# Designing a minibinder for a Deinococcus O-methyltransferase

The target is an O-methyltransferase from Deinococcus, or possibly one domain of it. The site spans helices and neighboring loops, with a mix of charged and hydrophobic side chains.

Target sequence: MTEETLLALDSYIQKHYAHEDRVLREILSRSEAAGLRNIQLSPAQAKLLHLLVKVHGAKRILEVGTLGGYSGTWLARALPEDGKLITLEIDPHAAQVARENFAAAGLSEKVQLIEGDAIQTMKGLLGQGTFDFVFIDGHKSQYPEYYEFTMRMVRPGSLIVLDNVVQQGKVLDSSLRDIHHRKVRELNAFIGVDPRVEAIMVPTFTAKGLDGFLVVRVK

Starting binder, with two helices joined by a loop: MSEETAQKISEEISDLFLPYLEEIDELLEESDDDDDDDDLEDKAEELFKAFIGKVMRVVYDHEQ

The predicted pose of the binder on its target:
């Protein structure tokens, strides 16, 4: 299957199943105008997370990595009326843009953005209740720590989704020793045999290339 | 299994992961770029197996 065909398929999926309304398009345009990097989920990826939240019935979501709030908006829109999203962002500029985007989307009452280092914030969240759904999309070198703290804040039936676990196939290359690739590869291997969970890796191909989600259910 | 027991198992397993990652970091930091990649992979696999053995021991001990 050619790259051209995969890109056309991604567009077809967006057209039929992952429609971006005016609010979502404005989040993207404001984020671009503010100079944020264009590294958010594709609409297809975001719609999958949205549906997973709805099927799970999650009421309390943790997101590691807010950026401009695109994925956060898809997640928050899947919440019930009394549902809450806590989303973590280290960059003060991105955090400010995301707050504005959430407000413009009418989501200020559902979304709590906490600015700062994700590990320090997660330490502060310990003992303050569990999360039904966790989306991890922060710094790849810290994925093992994000997972460790997440496992202390979930319950049986919780869902954890990690983005960027395929890295264009580089996870297959054990000779890549840099911390960005190695930590994700180590975590992938552990999750595959971690007796606390059951998991599956779901490859994704979008305009941004080959990657994937690791979808993890807490036993 | 009770929720209390499951939580304790989870906490004990969480406490094993970071030390294992430190062992892998030390292995790679002490190796020379000229080291045989197969030998490093064998040593890393031994560390992983030992780590998983500890993880499974936690589960086994709580199930007895």
């Amino acid at each position: 299957m050619t790259e051209e065909t995969l890109l056309a398929l991604d567009s077809y999926i967006q057209k039929h199943y992952a429609h971006e309304d005016r609010v979502l398009r404005e989040i993207l345009s404001r984020s671009e105008a503010a100079g944020l990097r264009n590294i958010q989920l594709s609409p297809a990826q975001a719609k999958l997370l949205h549906l997973l939240v709805k099927v799970h019935g999650a009421k309390r979501i943790l997101e590691v990595g807010t950026l401009g709030g695109y994925s956060g908006t898809w997640l928050a829109r899947a919440l019930p009326e009394d549902g809450k999203l806590i989303t973590l962002e280290i960059d003060p500029h991105a955090a400010q843009v995301a707050r504005e985007n959430f407000a413009a989307a009418g989501l200020s009452e559902k979304v709590q953005l906490i600015e700062g280092d994700a590990i320090q914030t997660m330490k502060g969240l310990l003992g303050q209740g569990t999360f039904d759904f966790v989306f991890i999309d922060g710094h790849k070198s810290q994925y093992p720590e994000y997972y460790e703290f997440t496992m202390r804040m979930v319950r049986p039936g919780s869902l954890i989704v990690l983005d960027n676990v395929v890295q264009q196939g580089k996870v297959l290359d054990s000779s890549l020793r840099d911390i960005h690739h190695r930590k994700v590869r180590e975590l992938n291997a552990f999750i595959g045999v971690d007796p606390r969970v059951e998991a599956i890796m779901v490859p994704t191909f979008t305009a941004k290339g080959l990657d994937g989600f690791l979808v993890v259910r807490v036993k | 299994m009770s929720e209390e027991t499951a939580q304790k198992i989870s906490e004990e397993i969480s406490d094993l992961f970071l030390p294992y990652l430190e062992e892998i970091d030390e292995l790679l930091e002490e190796s020379d770029d000229d080291d045989d990649d197969d030998d490093l992979e064998d040593k890393a696999e031994e560390l992983f197996k030992a780590f998983i053995g500890k993880v499974m021991r936690v589960v086994y001990d709580h199930e007895q």

All structures and binding outcomes here come from computation, not experiment. Residues numbered up to 64 are the binder's, and higher numbers are the target's. Each variant is made from and compared with the baseline, the best design so far.

## Variant 1

On the binder, Ser14 hydrogen-bonds to the target's Arg196, Asp25 forms salt bridges with Arg182 and Lys183, and Phe51 rests against Phe190. What do S14T, D25R and F51L do together?

Predicted binding is far weaker, with no reliable placement on the target. Arg25 would face two positive charges, a plausible cause, though the other mutations may contribute.

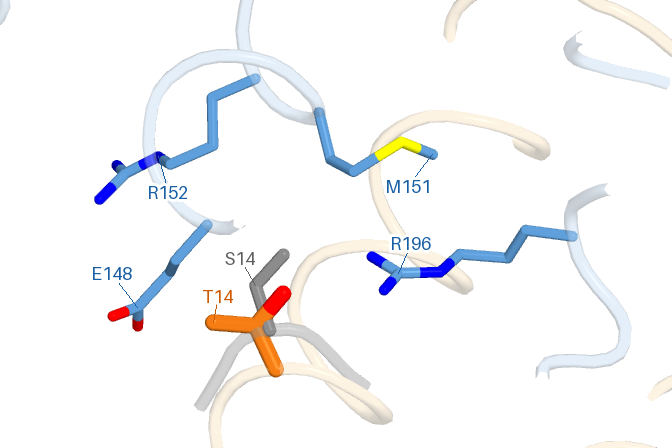
S14T overlaid on the earlier pose near Glu148, Met151, Arg152 and Arg196, with the old side chain gray, the new one orange and target residues blue. The close-ups each come from a single predicted structure, whose polar contacts are dashed; the text follows the consensus of the predictions, so the two can differ.

## Variant 2

Ala44, in the second helix, has no consistent target contact. How does A44H fare?

Predicted affinity rises, making this the baseline. His44 hydrogen-bonds to the target's Glu186, which alanine's methyl group cannot do, and this probably explains the gain. Elsewhere, Ser10 gains a bond to the Met151 backbone, while Ser14 loses its bond to Arg196.

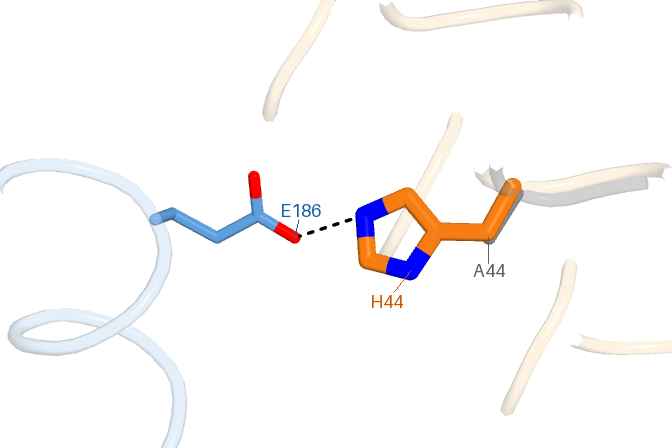
A44H beside the target's Glu186.

## Variant 3

His44 bonds to Glu186, while Glu45 has no regular partner. What follows from H44K with E45D?

Predicted affinity falls sharply. Neither new residue holds a target contact, and Tyr20 also loses Glu186. A positive charge alone apparently cannot replace histidine's fit, although Asp45 may share the blame.

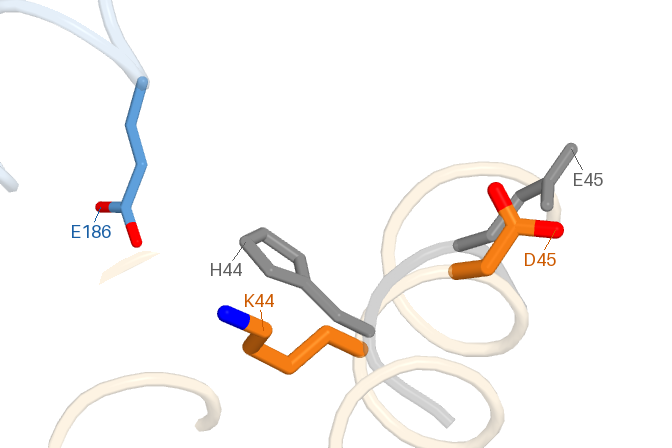
H44K and E45D with the target's Glu186.

## Variant 4

Tyr20 lies against Glu186 and hydrogen-bonds to it, and Asp32 in the loop grazes Arg177. How do Y20K and D32R affect binding?

Predicted binding is much weaker, and the model finds no dependable pose. Lysine gives up the aromatic ring, and Arg32 may repel Arg177; either could be responsible.

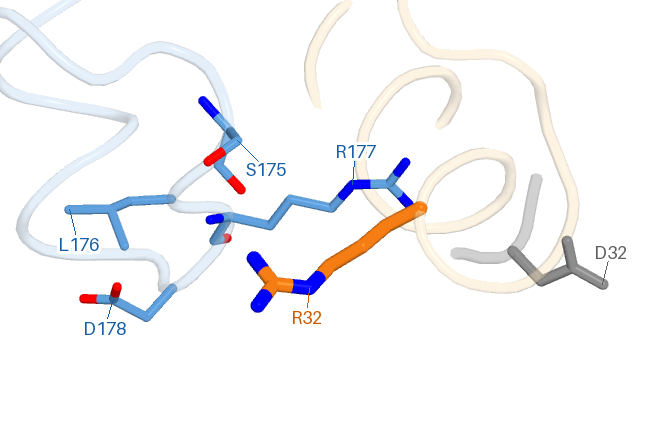
D32R overlaid on the earlier pose near target residues Ser175 to Asp178.

## Variant 5

Ser10, in the first helix, sits against Met151 and hydrogen-bonds to its backbone and to Arg196. What happens with S10G?

Predicted affinity drops steeply. Gly10 only brushes Glu148, Arg152 and Arg196. Losing the hydroxyl's bonds is the likely cause, and glycine may also loosen the helix.

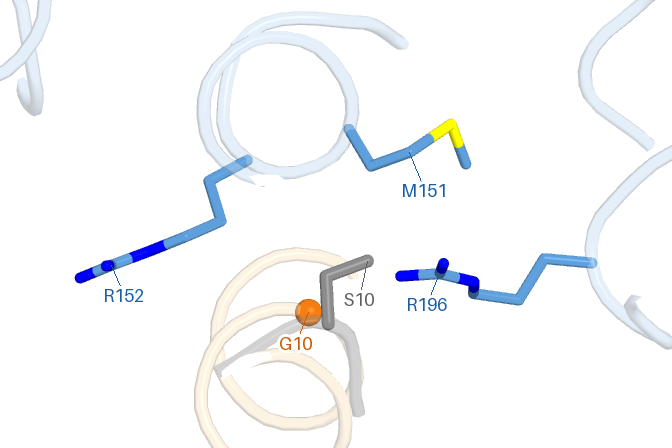
S10G with the target's Met151, Arg152 and Arg196.

## Variant 6

Leu28 leans on Arg182, and His62 has no lasting target contact. What comes of L28Y with H62F?

Predicted binding is stronger, and both mutations enter the baseline. Tyr28 packs against Arg177 as well as Arg182, while Phe62 remains unengaged. Aromatic rings suit arginine's flat, charged end, so tyrosine is the likelier contributor, though it is not tested alone. Leu40 also gains contact with Arg177, and Ala6 with Pro156.

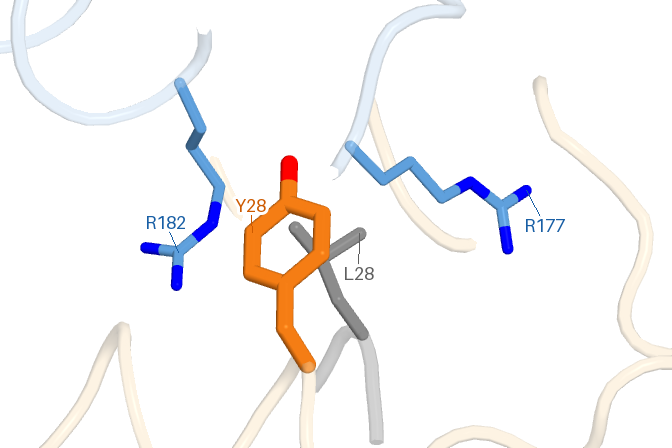
L28Y with the target's Arg177 and Arg182.

## Variant 7

Leu21 nestles against Pro144 and Glu145, and Glu41 hydrogen-bonds to Ser174. Where do L21V and E41Q lead?

Predicted affinity falls a long way, leaving no trustworthy pose. Valine is shorter and less comfortable in helices than leucine, which may matter, but this pair cannot separate the two effects.

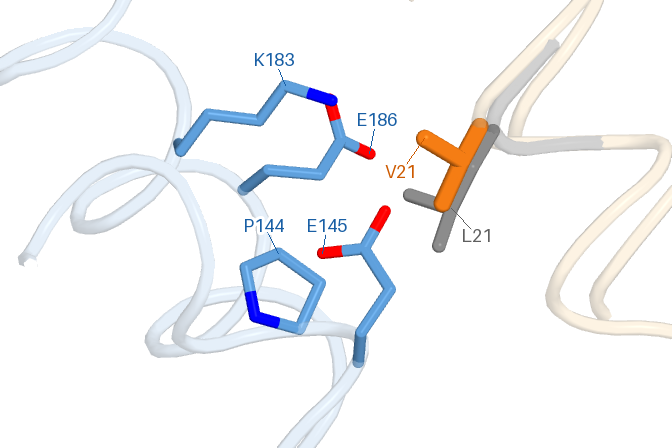
L21V overlaid on the earlier pose near the target's Pro144, Glu145, Lys183 and Glu186.

## Variant 8

Gln7 skims Thr130, Arg152 and Val154; Ile52 packs against Phe190 and Val193; Met56 meets Pro195. What is the effect of Q7L, I52D and M56F?

Predicted binding is far weaker, and the binder's position becomes uncertain. Placing aspartate's charge against a hydrophobic patch is the leading suspect among the three.

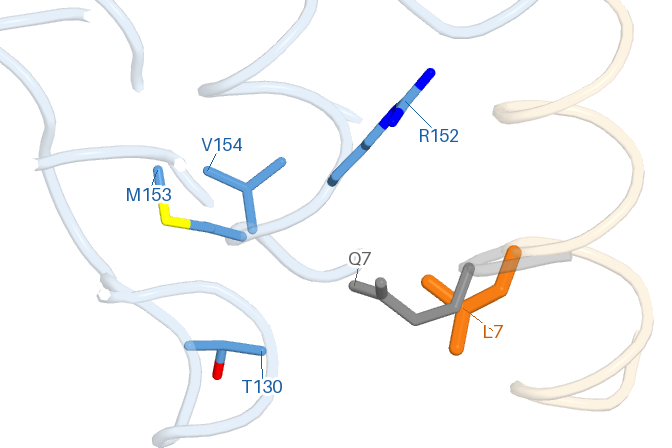
Q7L with the target's Thr130, Arg152, Met153 and Val154.

## Variant 9

Leu21 contacts Pro144 and Glu145, Asp25 pairs with Arg182 and Lys183, and Tyr28 lies against Arg177 and Arg182. How do L21M, D25E and Y28W compare?

Predicted affinity falls. Met21 touches Pro144, Lys183 and Glu186, and Trp28 keeps both arginines while adding a backbone hydrogen bond with Arg177. Glu25, however, only grazes Ile179 and Lys183. The lost salt bridges may outweigh the gains, suggesting that length matters alongside charge.

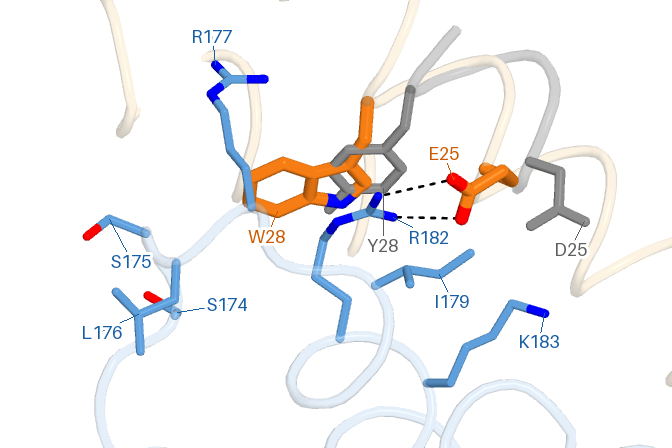
Y28W and D25E with target residues including Arg177, Ile179, Arg182 and Lys183.

## Variant 10

Leu21 sits against Pro144 and Glu145, and Phe51 against Phe190. What does pairing L21K with F51L do?

The result is much weaker predicted binding, with no convincing pose. One hydrophobic contact becomes charged and another loses its ring, so either mutation could spoil the packing.

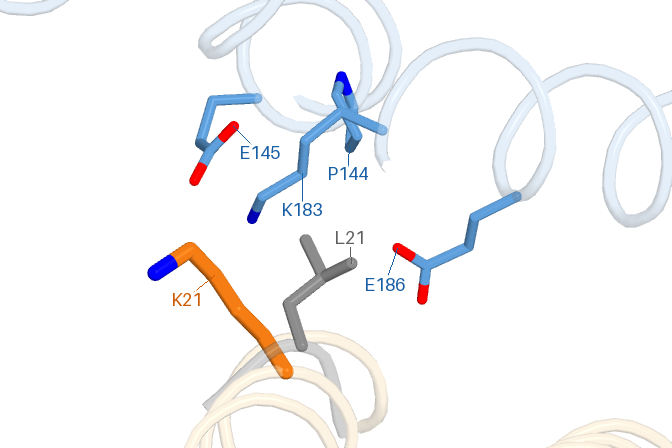
L21K with the target's Pro144, Glu145, Lys183 and Glu186.

## Variant 11

Tyr20 both packs against Glu186 and hydrogen-bonds to it. How does Y20F perform?

Predicted affinity falls markedly. Phe20 keeps the packing but lacks the hydroxyl, pointing to that hydrogen bond as important. Farther away, Glu3, Ala6 and Ile9 also lose target contacts.

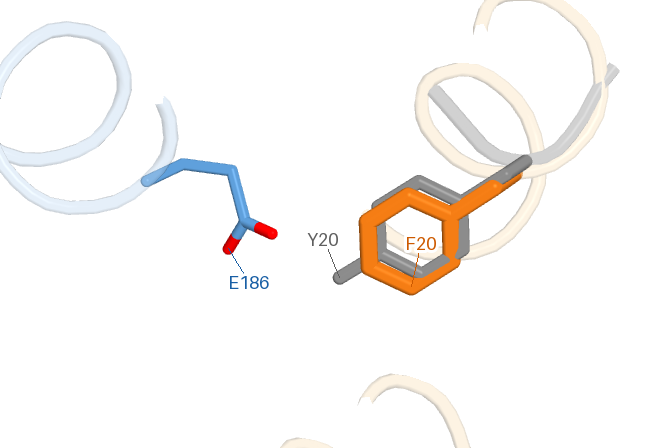
Y20F beside the target's Glu186.

## Variant 12

In the loop, Ser31 brushes Arg177 and Asp32 now has no stable contact; Glu41 bonds to Ser174. What do S31A, D32G and E41Q bring?

Predicted affinity rises, and all three join the baseline. Gly32 makes a backbone hydrogen bond with Arg177, while Ala31 only grazes that residue and Gln41 only grazes Ser174. Glycine's flexibility may let the loop approach, though no mutation is isolated. Since E41Q is tolerated here, L21V looks more suspect in variant 7.

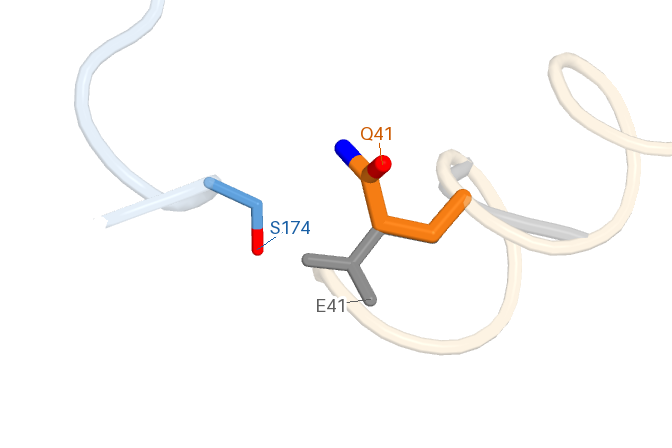
E41Q beside the target's Ser174.

## Variant 13

Met1 lightly touches Pro156, while Lys8 and Glu45 have no consistent target partners. What about M1L, K8E and E45A?

Predicted binding is essentially unchanged, so the baseline stays. Leu1 brushes Pro156 as before, and Glu8 and Ala45 remain unengaged, which fits positions peripheral to the interface.

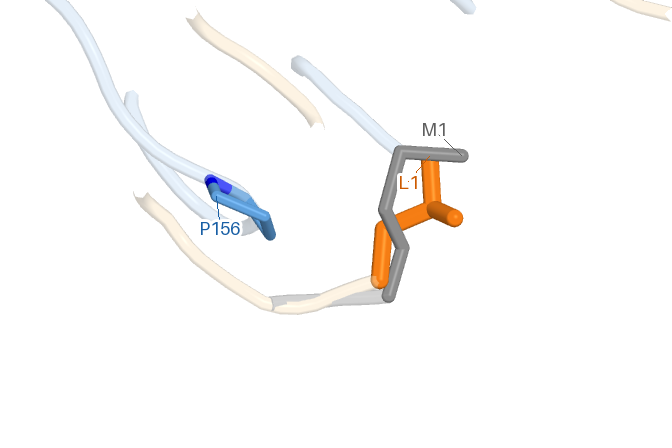
M1L beside the target's Pro156.

## Variant 14

Glu3, early in the first helix, rests against Thr130 and Arg155. How does E3Q turn out?

Predicted binding is weaker. Gln3 holds no target contact, and Ser10 loses Met151, although Ser14 regains its bond to Arg196. Attraction between glutamate and Arg155 may help position this end of the helix.

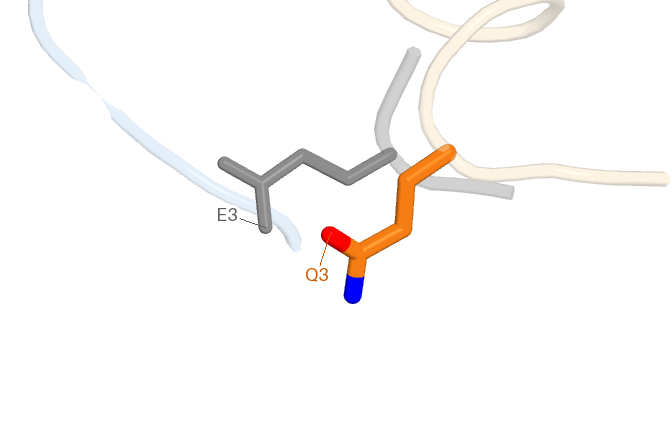
E3Q with the old binder overlaid on the new pose and no target residue near enough to draw.

## Variant 15

Lys8 and Arg57 make no regular target contact, while Tyr20 bonds to Glu186. What results from K8E, Y20F and R57Q?

Predicted affinity falls. Glu8 and Gln57 stay unengaged, and Phe20 touches Glu186 without hydrogen-bonding. Given variant 11, the missing hydroxyl is the likeliest cause.

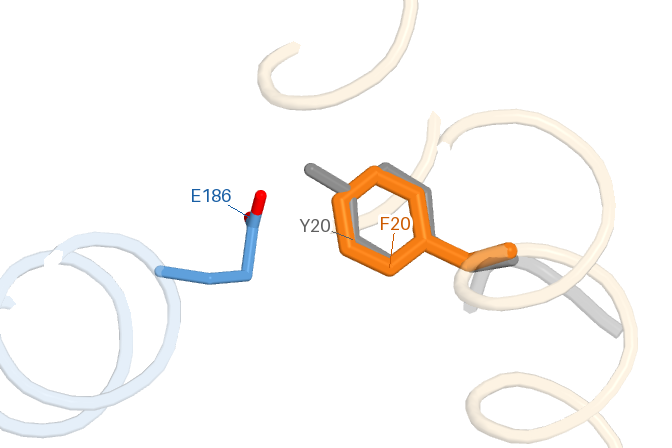
Y20F with the target's Glu186.

## Variant 16

Ile24 skims Arg182 and Glu186, Gly32 bonds to Arg177 through the backbone, and Phe51 meets Phe190. How do I24S, G32F and F51Y fare?

Predicted binding weakens greatly, and no pose is credible. Phe32 may restrict the loop, while Ser24 and Tyr51 add polarity that could disturb packing. Their effects cannot be separated.

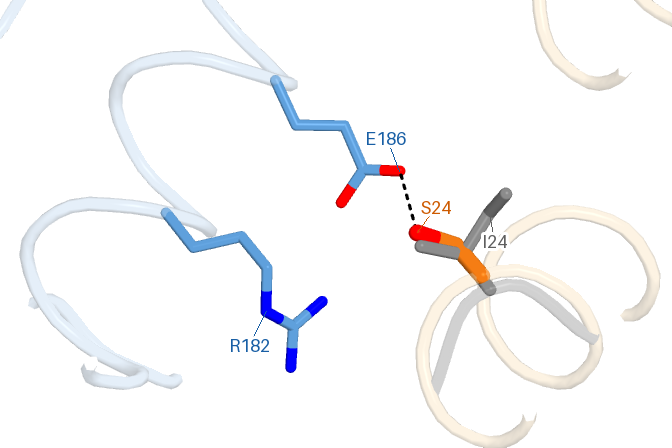
I24S with the target's Arg182 and Glu186.

## Variant 17

Asp25 forms salt bridges with Arg182 and Lys183. What does D25S do by itself?

Predicted affinity falls steeply. Ser25 keeps no target contact and the binder shifts, with Glu3 losing Arg155 and Ser10 its bond to Met151. The salt bridges appear to anchor the whole first helix.

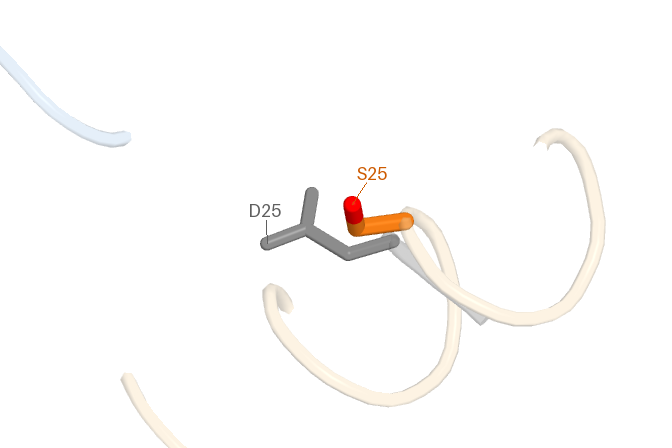
D25S with the old binder overlaid on the new pose and no target residue near enough to draw.

## Variant 18

Leu21 contacts Pro144, and Asp37, in the second helix, forms a salt bridge with Arg177. What happens with L21V and D37P?

Predicted binding is far weaker, without a reliable pose. Proline removes the charge and constrains the backbone, but L21V also appears in variant 7, so either may be responsible.

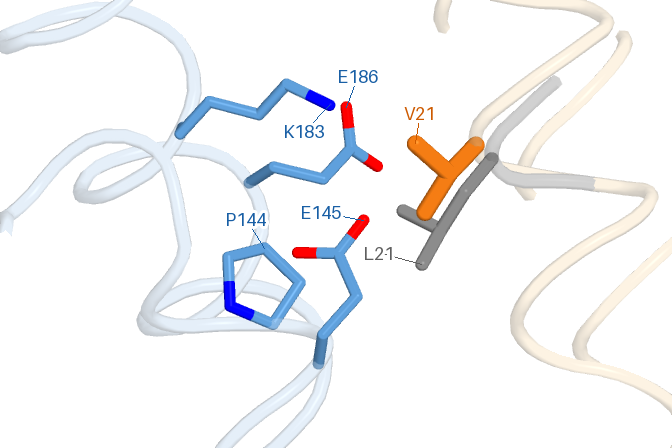
L21V overlaid on the earlier pose near the target's Pro144, Glu145, Lys183 and Glu186.

## What this target wants

The best design is variant 12, carrying L28Y, S31A, D32G, E41Q, A44H and H62F. Its modelled interface is confident, and its predicted binding is far stronger than the starting binder's.

Final sequence: MSEETAQKISEEISDLFLPYLEEIDELYEEAGDDDDDDDLQDKHEELFKAFIGKVMRVVYDFEQ

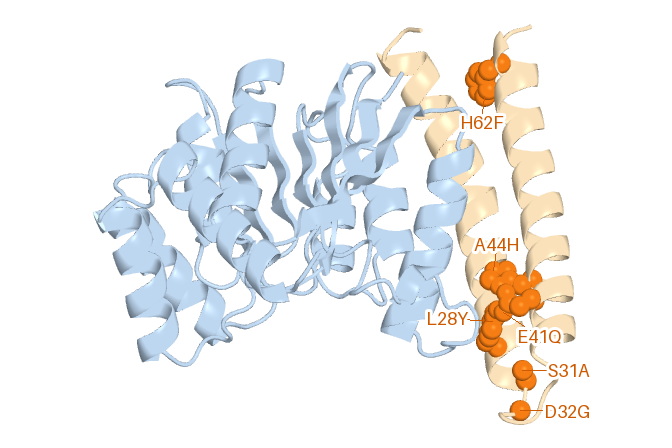
The final complex, with the target pale blue, the binder pale orange and side chains that differ from the start as orange spheres.

Single mutations give the clearest guidance. The predictions favor aspartate at binder position 25 for the target's Arg182 and Lys183, and the hydrogen bonds of Tyr20 and His44 to Glu186. They also favor Ser10's small hydroxyl side chain for Met151 and Arg196, and acidic Glu3 near Arg155.

Combined mutations suggest an aromatic ring at 28, flexible glycine at 32 and an acid at 37, all around the target's Arg177. They also support hydrophobic Leu21 against Pro144, and Phe51 and Ile52 against the Phe190 patch. Phe17, Phe48, Val55, Met56 and Val59 extend the nonpolar contact, though none is tested alone.

The predictions argue against removing the hydroxyls at 10 and 20 or the charges at 3 and 25. More tentatively, they discourage lengthening Asp25, shortening Leu21, pointing positive residues at the target's arginines and putting charges on the hydrophobic face.